A tyrosine near the end of the target chain offers a broad aromatic face, with a methionine and a histidine just before it. The target is a diguanylate cyclase from Chloroflexota, possibly just one domain of it, and the binder is a helical minibinder of 70 residues.

Target sequence: MLTPSAPHATKPRGGPTMADDPISDALRKQQYGLTVVGSKSEGGEPNGMTANWVTQVSFDPRILALAVQSGAHTRQNIEATGVFSISYLPEESKDLSLKFTKKSTSGEGRLEDEPVSYNETGTPVLDAAVAWVECRVVGQAEPGDHVVFYGEVIGGGARDGRSTTLEETGMHYAG

Starting binder: RTRLEREIDAVFNQIYAVRDELRETRGGSAALAELERKLAEAEAAPYENPQEEMLVAQSLLGEMEEERRR

Folding the sequences together gives this model.
């Protein structure tokens, strides 16, 4: 299923640089909210996946578009159950986000030792989130190497504080 | 190779360039030894998907660049 990339022992000096591709440069000007997508398997096993390709695409009904890499476990979970959650991460959440870059270990109300709560969908919401929503899938498309799920928002909440972006952590996922 | 895979390769090539510089300037240091251990782990990890690999690689590059600045 998932395999490591090949080792990069010695590198070609003539490989592309970040400044070589004006389209990549342009795409990296967009900032993306830093989130964790909550999902569950049909057997109820919860999972969290760090994601930045999330945006509102409708007011009535409220719909988010979420893009998930086609080979991810989160894709399998969302297709099987038709639900997911979004936890919007607060400022200073780089280390928290890195906890959810691999299949999550769960136990005793926690994912990767982070407390979670369960609401309408039974998918995990990080207690550390400054805001969250829960979604029911109403459609999907696979135009390229990510599946886009359209999720109608059926619940959520927020508290005081600012959410952050992937770019504020010094990382990016665009180009 | 897909575009995303080439982007990941580019980040690792940058890591290798900084690592080689650190070997010249900080060879034998505990800080470099730790960074090389993290690099070996990043190269060997069974990533769930390419986004995971990209983020891990970028985090490691940032650590390497910070050490170079010291």
């Amino acid at each position: 299923m998932l395999t490591p990339s090949a080792p990069h022992a010695t590198k070609p000096r003539g490989g592309p640089t970040m400044a070589d591709d004006p389209i990549s440069d342009a795409l990296r000007k967009q900032q993306y909210g830093l989130t964790v997508v909550g999902s569950k398997s049909e057997g109820g096993e919860p999972n969290g996946m760090t994601a930045n390709w999330v945006t509102q695409v409708s007011f009535d009904p409220r719909i988010l578009a979420l893009a998930v890499q086609s080979g991810a476990h989160t894709r399998q979970n969302i297709e099987a159950t038709g639900v997911f959650s979004i936890s919007y991460l607060p400022e200073e959440s780089k280390d928290l986000s890195l906890k959810f870059t691999k299949k999550s270990t769960s136990g005793e109300g926690r994912l990767e030792d982070e407390p979670v709560s369960y609401n309408e969908t039974g998918t995990p919401v990080l207690d550390a989130a400054v805001a969250w929503v829960e979604c029911r899938v109403v459609g999907q498309a696979e135009p390229g190497d990510h599946v886009v799920f359209y999720g109608e928002v059926i619940g959520g909440g927020a508290r005081d504080g600012r959410s952050t972006t992937l770019e504020e952590t010094g990382m990016h996922y665009a180009g | 190779r897909t575009r995303l895979e080439r982007e990941i390769d580019a980040v690792f090539n940058q890591i290798y360039a900084v690592r080689d510089e650190l070997r010249e300037t900080r060879g034998g240091s505990a800080a470099l030894a730790e960074l090389e251990r993290k690099l070996a782990e990043a190269e060997a990890a069974p990533y769930e998907n390419p986004q995971e690999e990209m983020l891990v690689a970028q985090s490691l590059l940032g650590e390497m660049e910070e050490e170079r600045r010291r």

Every structure and outcome here comes from computation, and none is measured. Each step edits the parent sequence, meaning the best binder so far, and is compared with it.

## Step 1: Position 53

Problem: What does changing glutamate 53 to glutamine do?

Solution: The edit is computed to be neutral. Neither side chain keeps a steady target contact from this spot in the binder's third helix, so the charge seems dispensable here. The parent sequence stays.

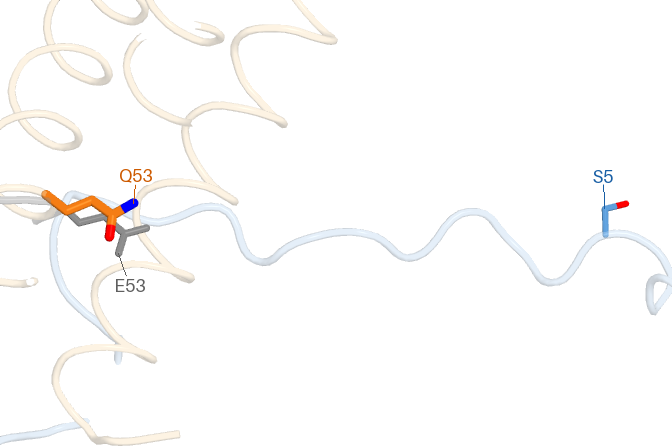
Glutamate 53 to glutamine near target Ser5, with the old side chain gray, the new one orange and target residues blue. The close-ups each come from a single predicted structure, whose polar contacts are dashed; some don't hold up in repeat predictions, and the text doesn't count them.

## Step 2: Positions 48 and 58

Problem: How does the binder fare with glutamate 48 to arginine and glutamine 58 to methionine?

Solution: The pair is predicted to destabilize the complex severely. Glu48, in a binder loop, rests against target His73. Gln58, in the third helix, lies against target Met171 and His172 and hydrogen-bonds to the latter. The variant has no reliable pose, so blame cannot be divided.

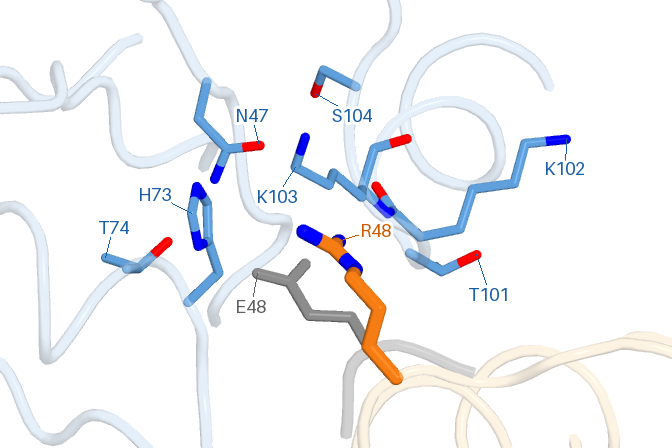
Glutamate 48 to arginine, with target His73, Thr74, Thr101 and Lys102.

## Step 3: Positions 48 and 58 again

Problem: What about glutamate 48 to alanine with glutamine 58 to glutamate?

Solution: This variant underperforms in silico, and its placement is uncertain. Alanine offers target His73 less surface, while glutamate lacks glutamine's hydrogen-bond donor. Either could matter.

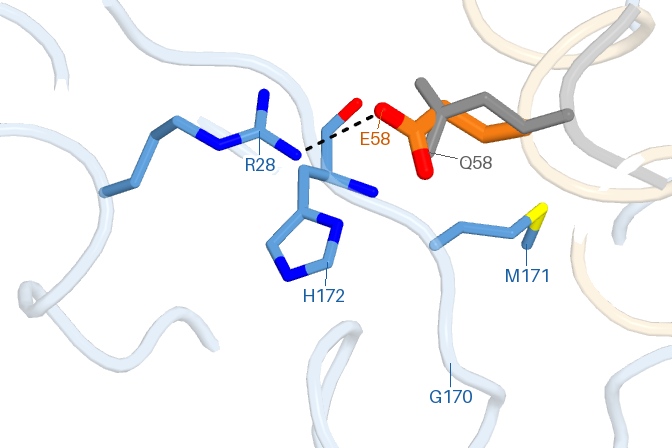
Glutamine 58 to glutamate, with target Arg28, Met171 and His172.

## Step 4: Position 52

Problem: What follows from glutamate 52 to serine, early in the third helix?

Solution: The edit is predicted to stabilize the complex and joins the parent sequence. Glutamate leans on target Thr101 and Lys102, whereas serine sits against Thr101 and hydrogen-bonds to its backbone. A short hydroxyl side chain probably allows a closer fit. The pose also shifts, bringing binder Phe12 and Asn13 onto target Arg13, while binder Gln51 loses its bond to the target's Thr50 backbone.

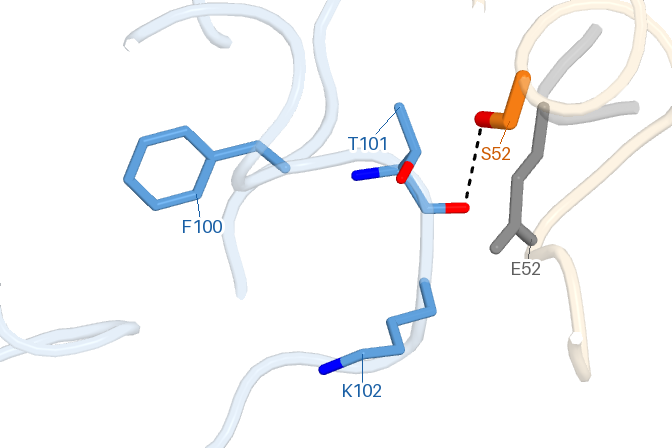
Glutamate 52 to serine, with target Phe100, Thr101 and Lys102.

## Step 5: Positions 51 and 55

Problem: How does the third helix respond to glutamine 51 to proline and leucine 55 to threonine?

Solution: Together they are computed to be highly unfavorable, and no dependable pose emerges. Gln51 hydrogen-bonds to target Asn52 and touches Tyr173, while Leu55 nestles against target Leu166 and Met171. Proline cannot make that bond, and threonine offers less hydrophobic surface. Both are plausible causes.

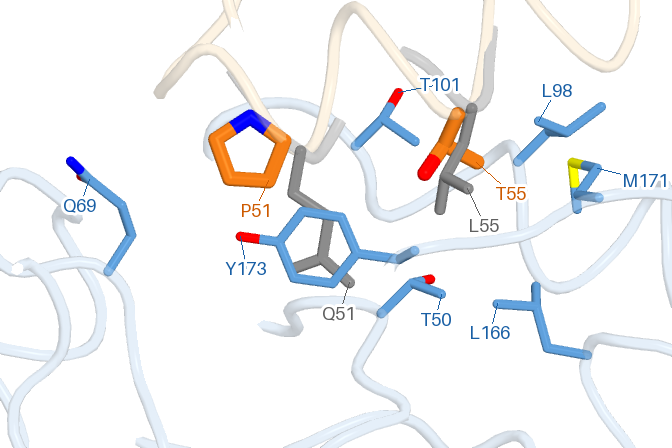
Leucine 55 to threonine and glutamine 51 to proline, with target Thr50, Leu166, Met171 and Tyr173.

## Step 6: Positions 43 and 48

Problem: What comes of two charge reversals, glutamate 43 to arginine and glutamate 48 to lysine?

Solution: They are expected to reduce affinity. Position 43, in the second helix, goes from grazing target Arg13 to no steady contact. In this parent sequence, Glu48 hydrogen-bonds to target Asn47, Thr74 and the backbone of His73 and Thr74. Lysine keeps the backbone link to target Thr101 but trades those bonds for one to Gly48. That lost network is the likelier cause, though it is not isolated.

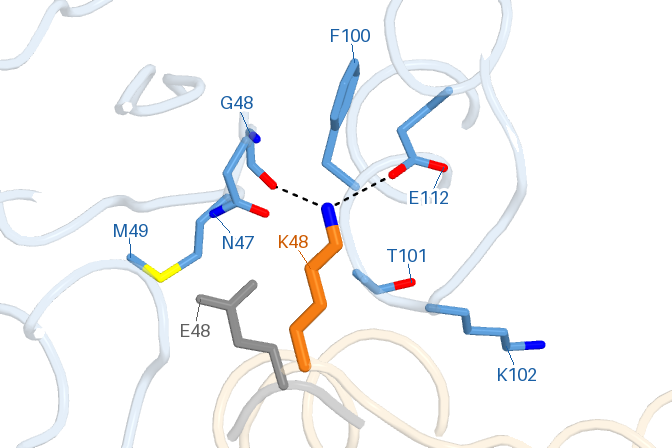
Glutamate 48 to lysine, with target Asn47, Gly48, Phe100, Thr101 and Lys102.

## Step 7: Position 58

Problem: What does glutamine 58 to glutamate do alone?

Solution: It is predicted to destabilize the complex, leaving the pose unresolved. Glutamine hydrogen-bonds to the target's His172 backbone. Glutamate has nearly the same shape, which implicates its charge or its missing donor.

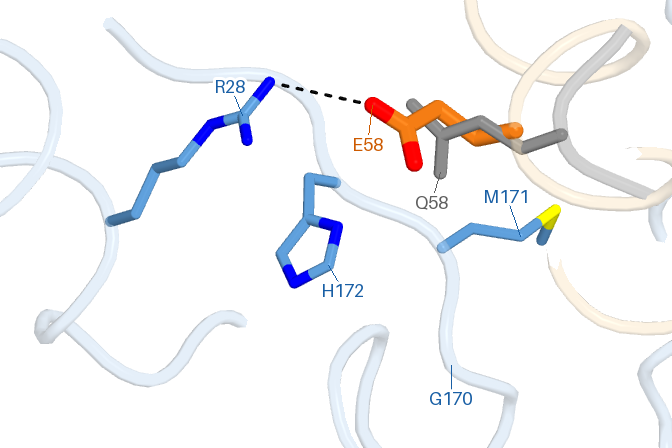
Glutamine 58 to glutamate, with target Gly170, Met171 and His172.

## Step 8: Positions 13 and 16

Problem: What happens with asparagine 13 to glutamate and tyrosine 16 to alanine, both in the first helix?

Solution: The variant ties with the parent sequence in silico and is not kept. Asn13 bonds to the target's Arg13 backbone, and Tyr16 covers target Thr10, Lys11 and Pro12. Afterward, glutamate only brushes Lys11 and alanine has no steady partner, suggesting these contacts add little.

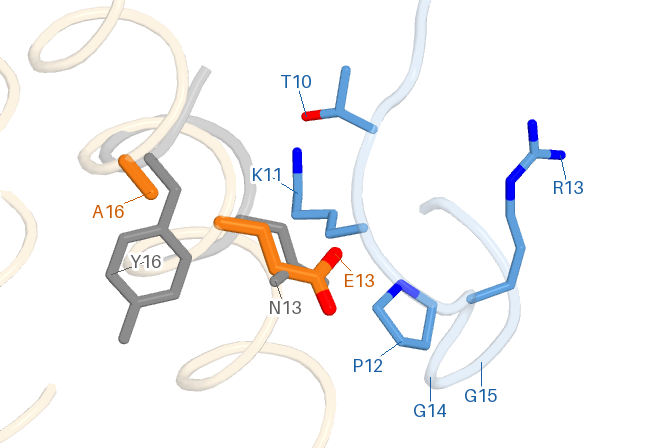
Asparagine 13 to glutamate and tyrosine 16 to alanine, with target Thr10, Lys11, Pro12 and Arg13.

## Step 9: Position 19

Problem: What is the effect of arginine 19 to valine, further along that helix?

Solution: Predicted affinity is essentially unchanged, so the parent sequence stands. Arginine only skims target Ala9 and Thr10, and valine makes no lasting contact. There is apparently little to lose.

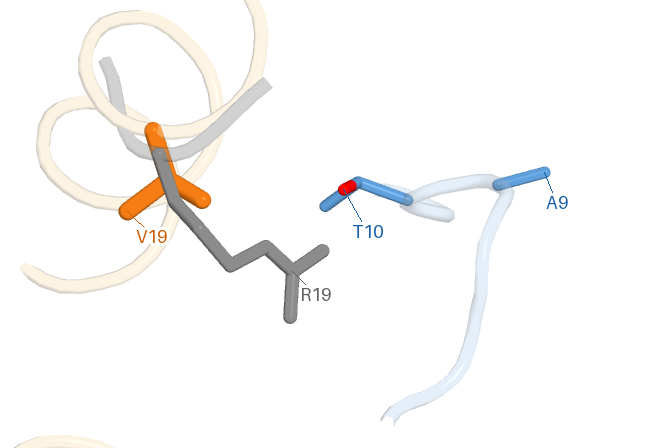
Arginine 19 to valine, with target Ala9 and Thr10.

## Step 10: Positions 13 and 20

Problem: How do asparagine 13 to glutamate and aspartate 20 to glutamate fare?

Solution: The pair is computed to be neutral and is set aside. Position 13 gives up target Pro12 and Arg13, and position 20 has no steady partner before or after. Again, this stretch of the first helix looks tolerant.

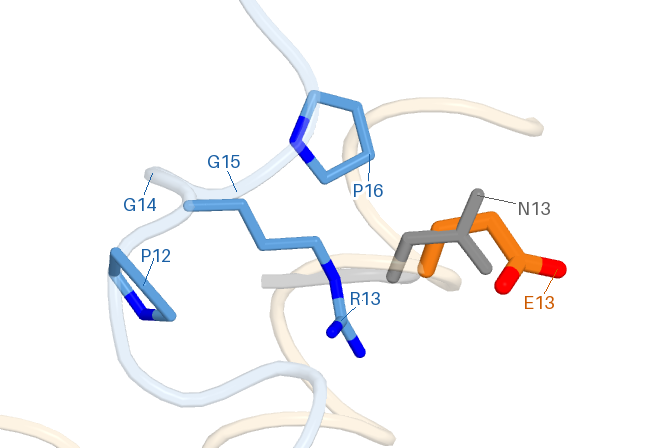
Asparagine 13 to glutamate, with target Pro12, Arg13 and Gly14.

## Step 11: Position 50

Problem: What does proline 50 to glycine do at the start of the third helix?

Solution: The edit is expected to enhance affinity and is carried forward. Proline merely rests on target Gln69, while glycine hydrogen-bonds to it through the binder backbone. Removing the ring frees a backbone NH, which may explain the gain. Binder Met54 also settles onto target Tyr173.

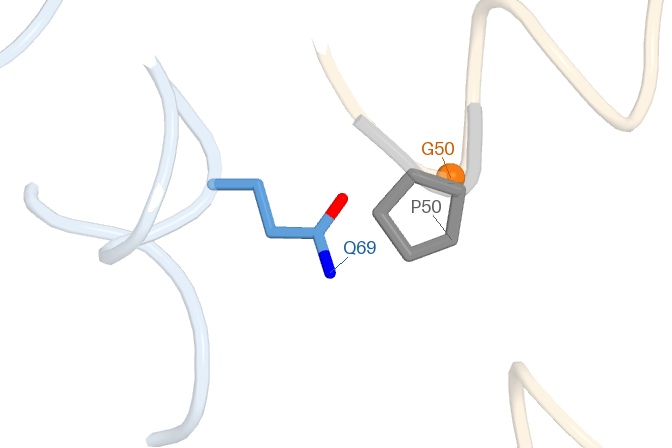
Proline 50 to glycine, with target Gln69.

## Step 12: Positions 48 and 54

Problem: What results from glutamate 48 to methionine with methionine 54 to arginine?

Solution: The variant badly underperforms in silico, with no trustworthy pose. Methionine cannot reproduce Glu48's side-chain bonds around target Asn47, His73 and Thr74, and arginine puts a charge where Met54 meets target Tyr173. Either or both could be responsible.

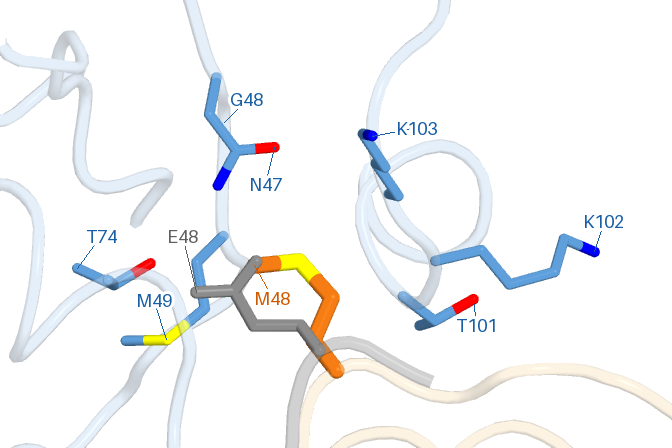
Glutamate 48 to methionine, with target Asn47, Met49, Thr74 and Thr101.

## Step 13: Positions 12 and 46

Problem: How about phenylalanine 12 to tryptophan and proline 46 to glutamate?

Solution: The pair outperforms the parent sequence in silico and replaces it. Phe12, in the first helix, has no steady contact by now, but the larger tryptophan reaches target Arg13. In the loop, Pro46 lies against target Lys102, which glutamate only grazes. Binder Glu53 also gains a salt bridge to Arg13, and binder Gln58 another bond to target His172. Neither edit can claim sole credit.

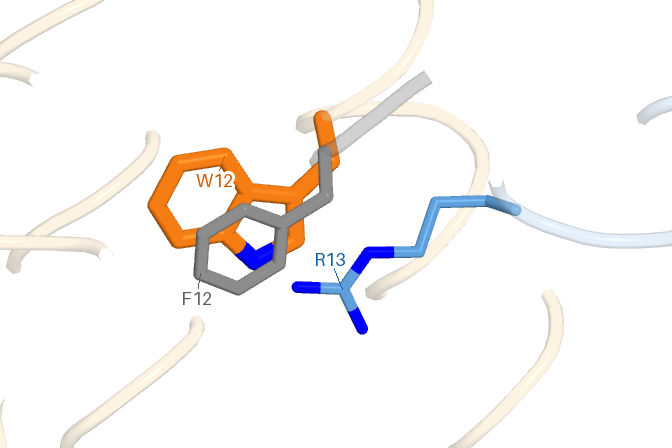
Phenylalanine 12 to tryptophan, with target Arg13.

## Step 14: Positions 1 and 50

Problem: What do arginine 1 to serine and glycine 50 to leucine bring?

Solution: They are computed to be unfavorable. Serine drops Arg1's bond to the target's Gly14 backbone, and binder Asp9 and Trp12 lose target Arg13. Leucine keeps the backbone bond to target Gln69 and adds packing against it and Leu2, so the contacts at position 50 do not explain the decline.

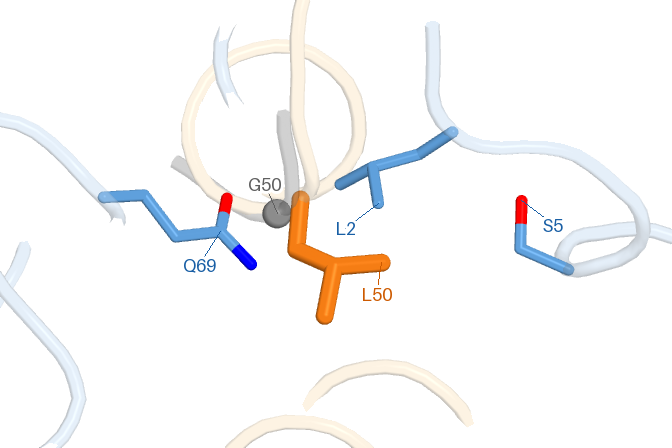
Glycine 50 to leucine, with target Leu2, Ser5 and Gln69.

## Step 15: Positions 43 and 49

Problem: What follows from glutamate 43 to alanine and asparagine 49 to phenylalanine?

Solution: The pair is predicted to destabilize the complex. Position 43 goes from no steady contact to brushing target Ala6. In the loop, asparagine touches target Gln69, while phenylalanine also reaches Met49 and Ala72. But the pose shifts, and binder Arg3 and Glu48 lose their links to target Asp21 and Asn47, respectively. The ring's bulk may displace the binder.

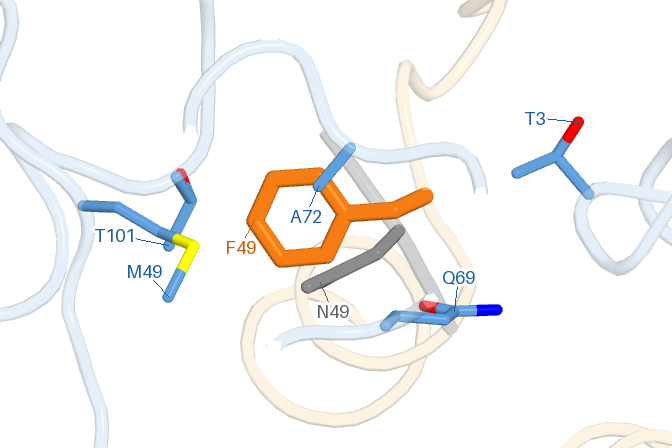
Asparagine 49 to phenylalanine, with target Met49, Gln69 and Ala72.

## Step 16: Position 58

Problem: What does glutamine 58 to methionine do alone?

Solution: It is expected to reduce affinity. Methionine still lies against target Met171 and His172, but the hydrogen bonds to His172 disappear. Since glutamate also underperforms here, the neutral amide appears to be what counts.

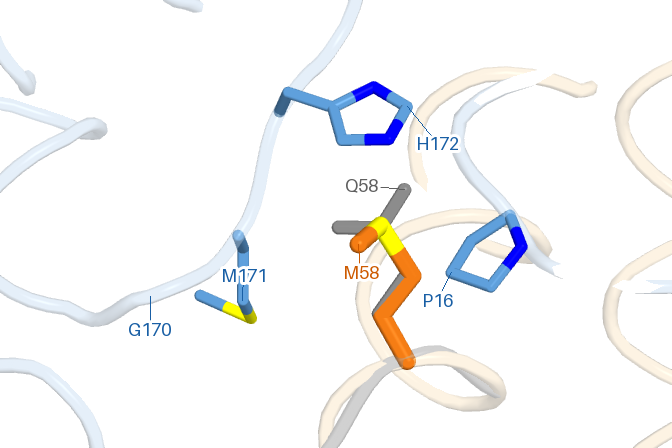
Glutamine 58 to methionine, with target Met171 and His172.

## Step 17: Position 10

Problem: How does alanine 10 to lysine affect the first helix's contacts?

Solution: The edit makes no clear difference in silico and is not adopted. Alanine skims target Thr17, whereas lysine forms a salt bridge with target Asp20. Binder Glu7 also ends up near that aspartate, and repulsion between them may offset the benefit.

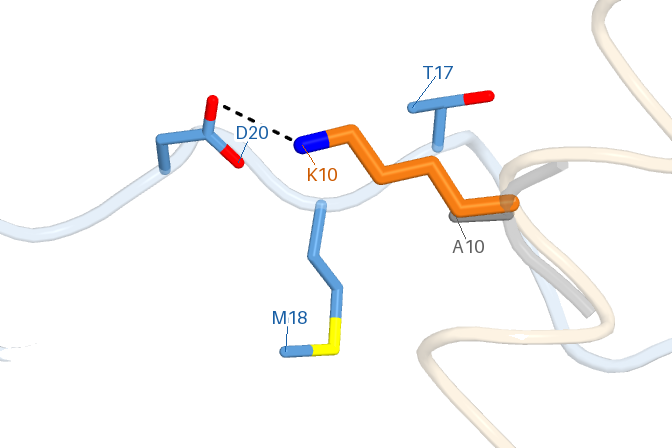
Alanine 10 to lysine, with target Thr17, Met18 and Asp20.

## Step 18: Positions 49 and 51

Problem: What happens with asparagine 49 to aspartate and glutamine 51 to lysine?

Solution: The pair is predicted to stabilize the complex and is kept. Aspartate touches target Gln69 just as asparagine does. Lysine swaps glutamine's bond to target Asn52 for one to the Thr50 backbone, and lies along Thr50, Ala51 and Tyr173. Its long chain and terminal donor seem well suited, although aspartate may contribute too.

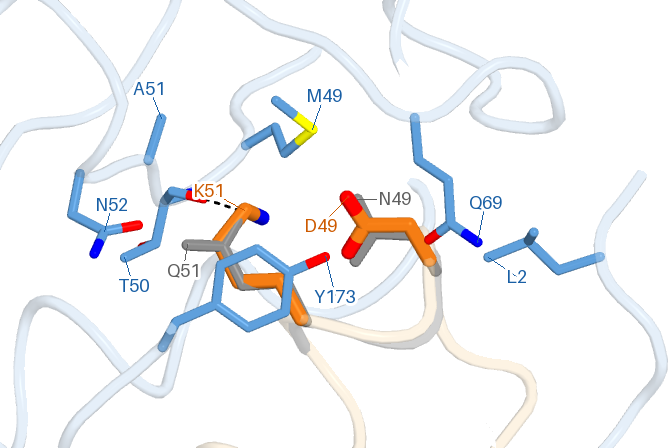
Glutamine 51 to lysine and asparagine 49 to aspartate, with target Thr50, Ala51, Asn52, Gln69 and Tyr173.

## What the predictions favor

The best design carries Trp12, Glu46, Asp49, Gly50, Lys51 and Ser52. It far outperforms the starting binder in silico, with a confidently modelled interface.

Final binder: RTRLEREIDAVWNQIYAVRDELRETRGGSAALAELERKLAEAEAAEYEDGKSEMLVAQSLLGEMEEERRR

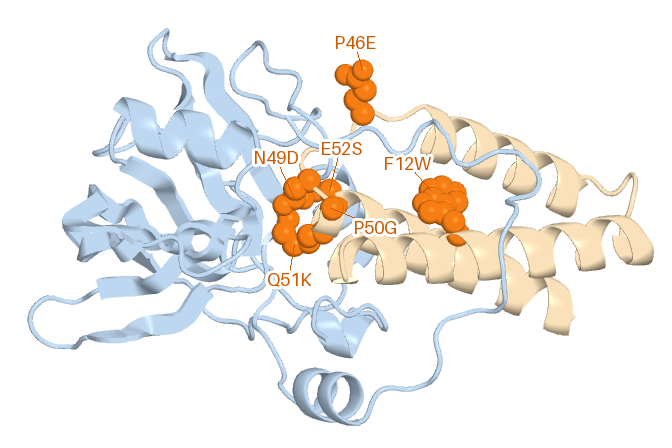
The final complex, with the target pale blue, the binder pale orange and side chains that differ from the start as orange spheres.

The predictions favor an interface built on the binder's loop and third helix. Single edits support a small hydroxyl at 52 for target Thr101, glycine over proline at 50 for target Gln69, and glutamine at 58 for target His172.

Paired edits give less certain support to glutamate at 48 for target His73 and Thr74, aspartate at 49 with lysine at 51, and hydrophobic residues at 54 and 55 for target Tyr173, Leu166 and Met171. In the first helix, Arg3 and Glu7 form salt bridges with target Asp21 and Arg28, Leu4 touches target Tyr173, and Trp12 ends up against target His8. Binder positions 10, 13, 16, 19, 20 and 53 tolerate the edits tried.

The predictions argue against replacing Glu48 or Gln58 and, more tentatively, against bulk at 49 or 50, proline at 51, or polar side chains at 54 and 55.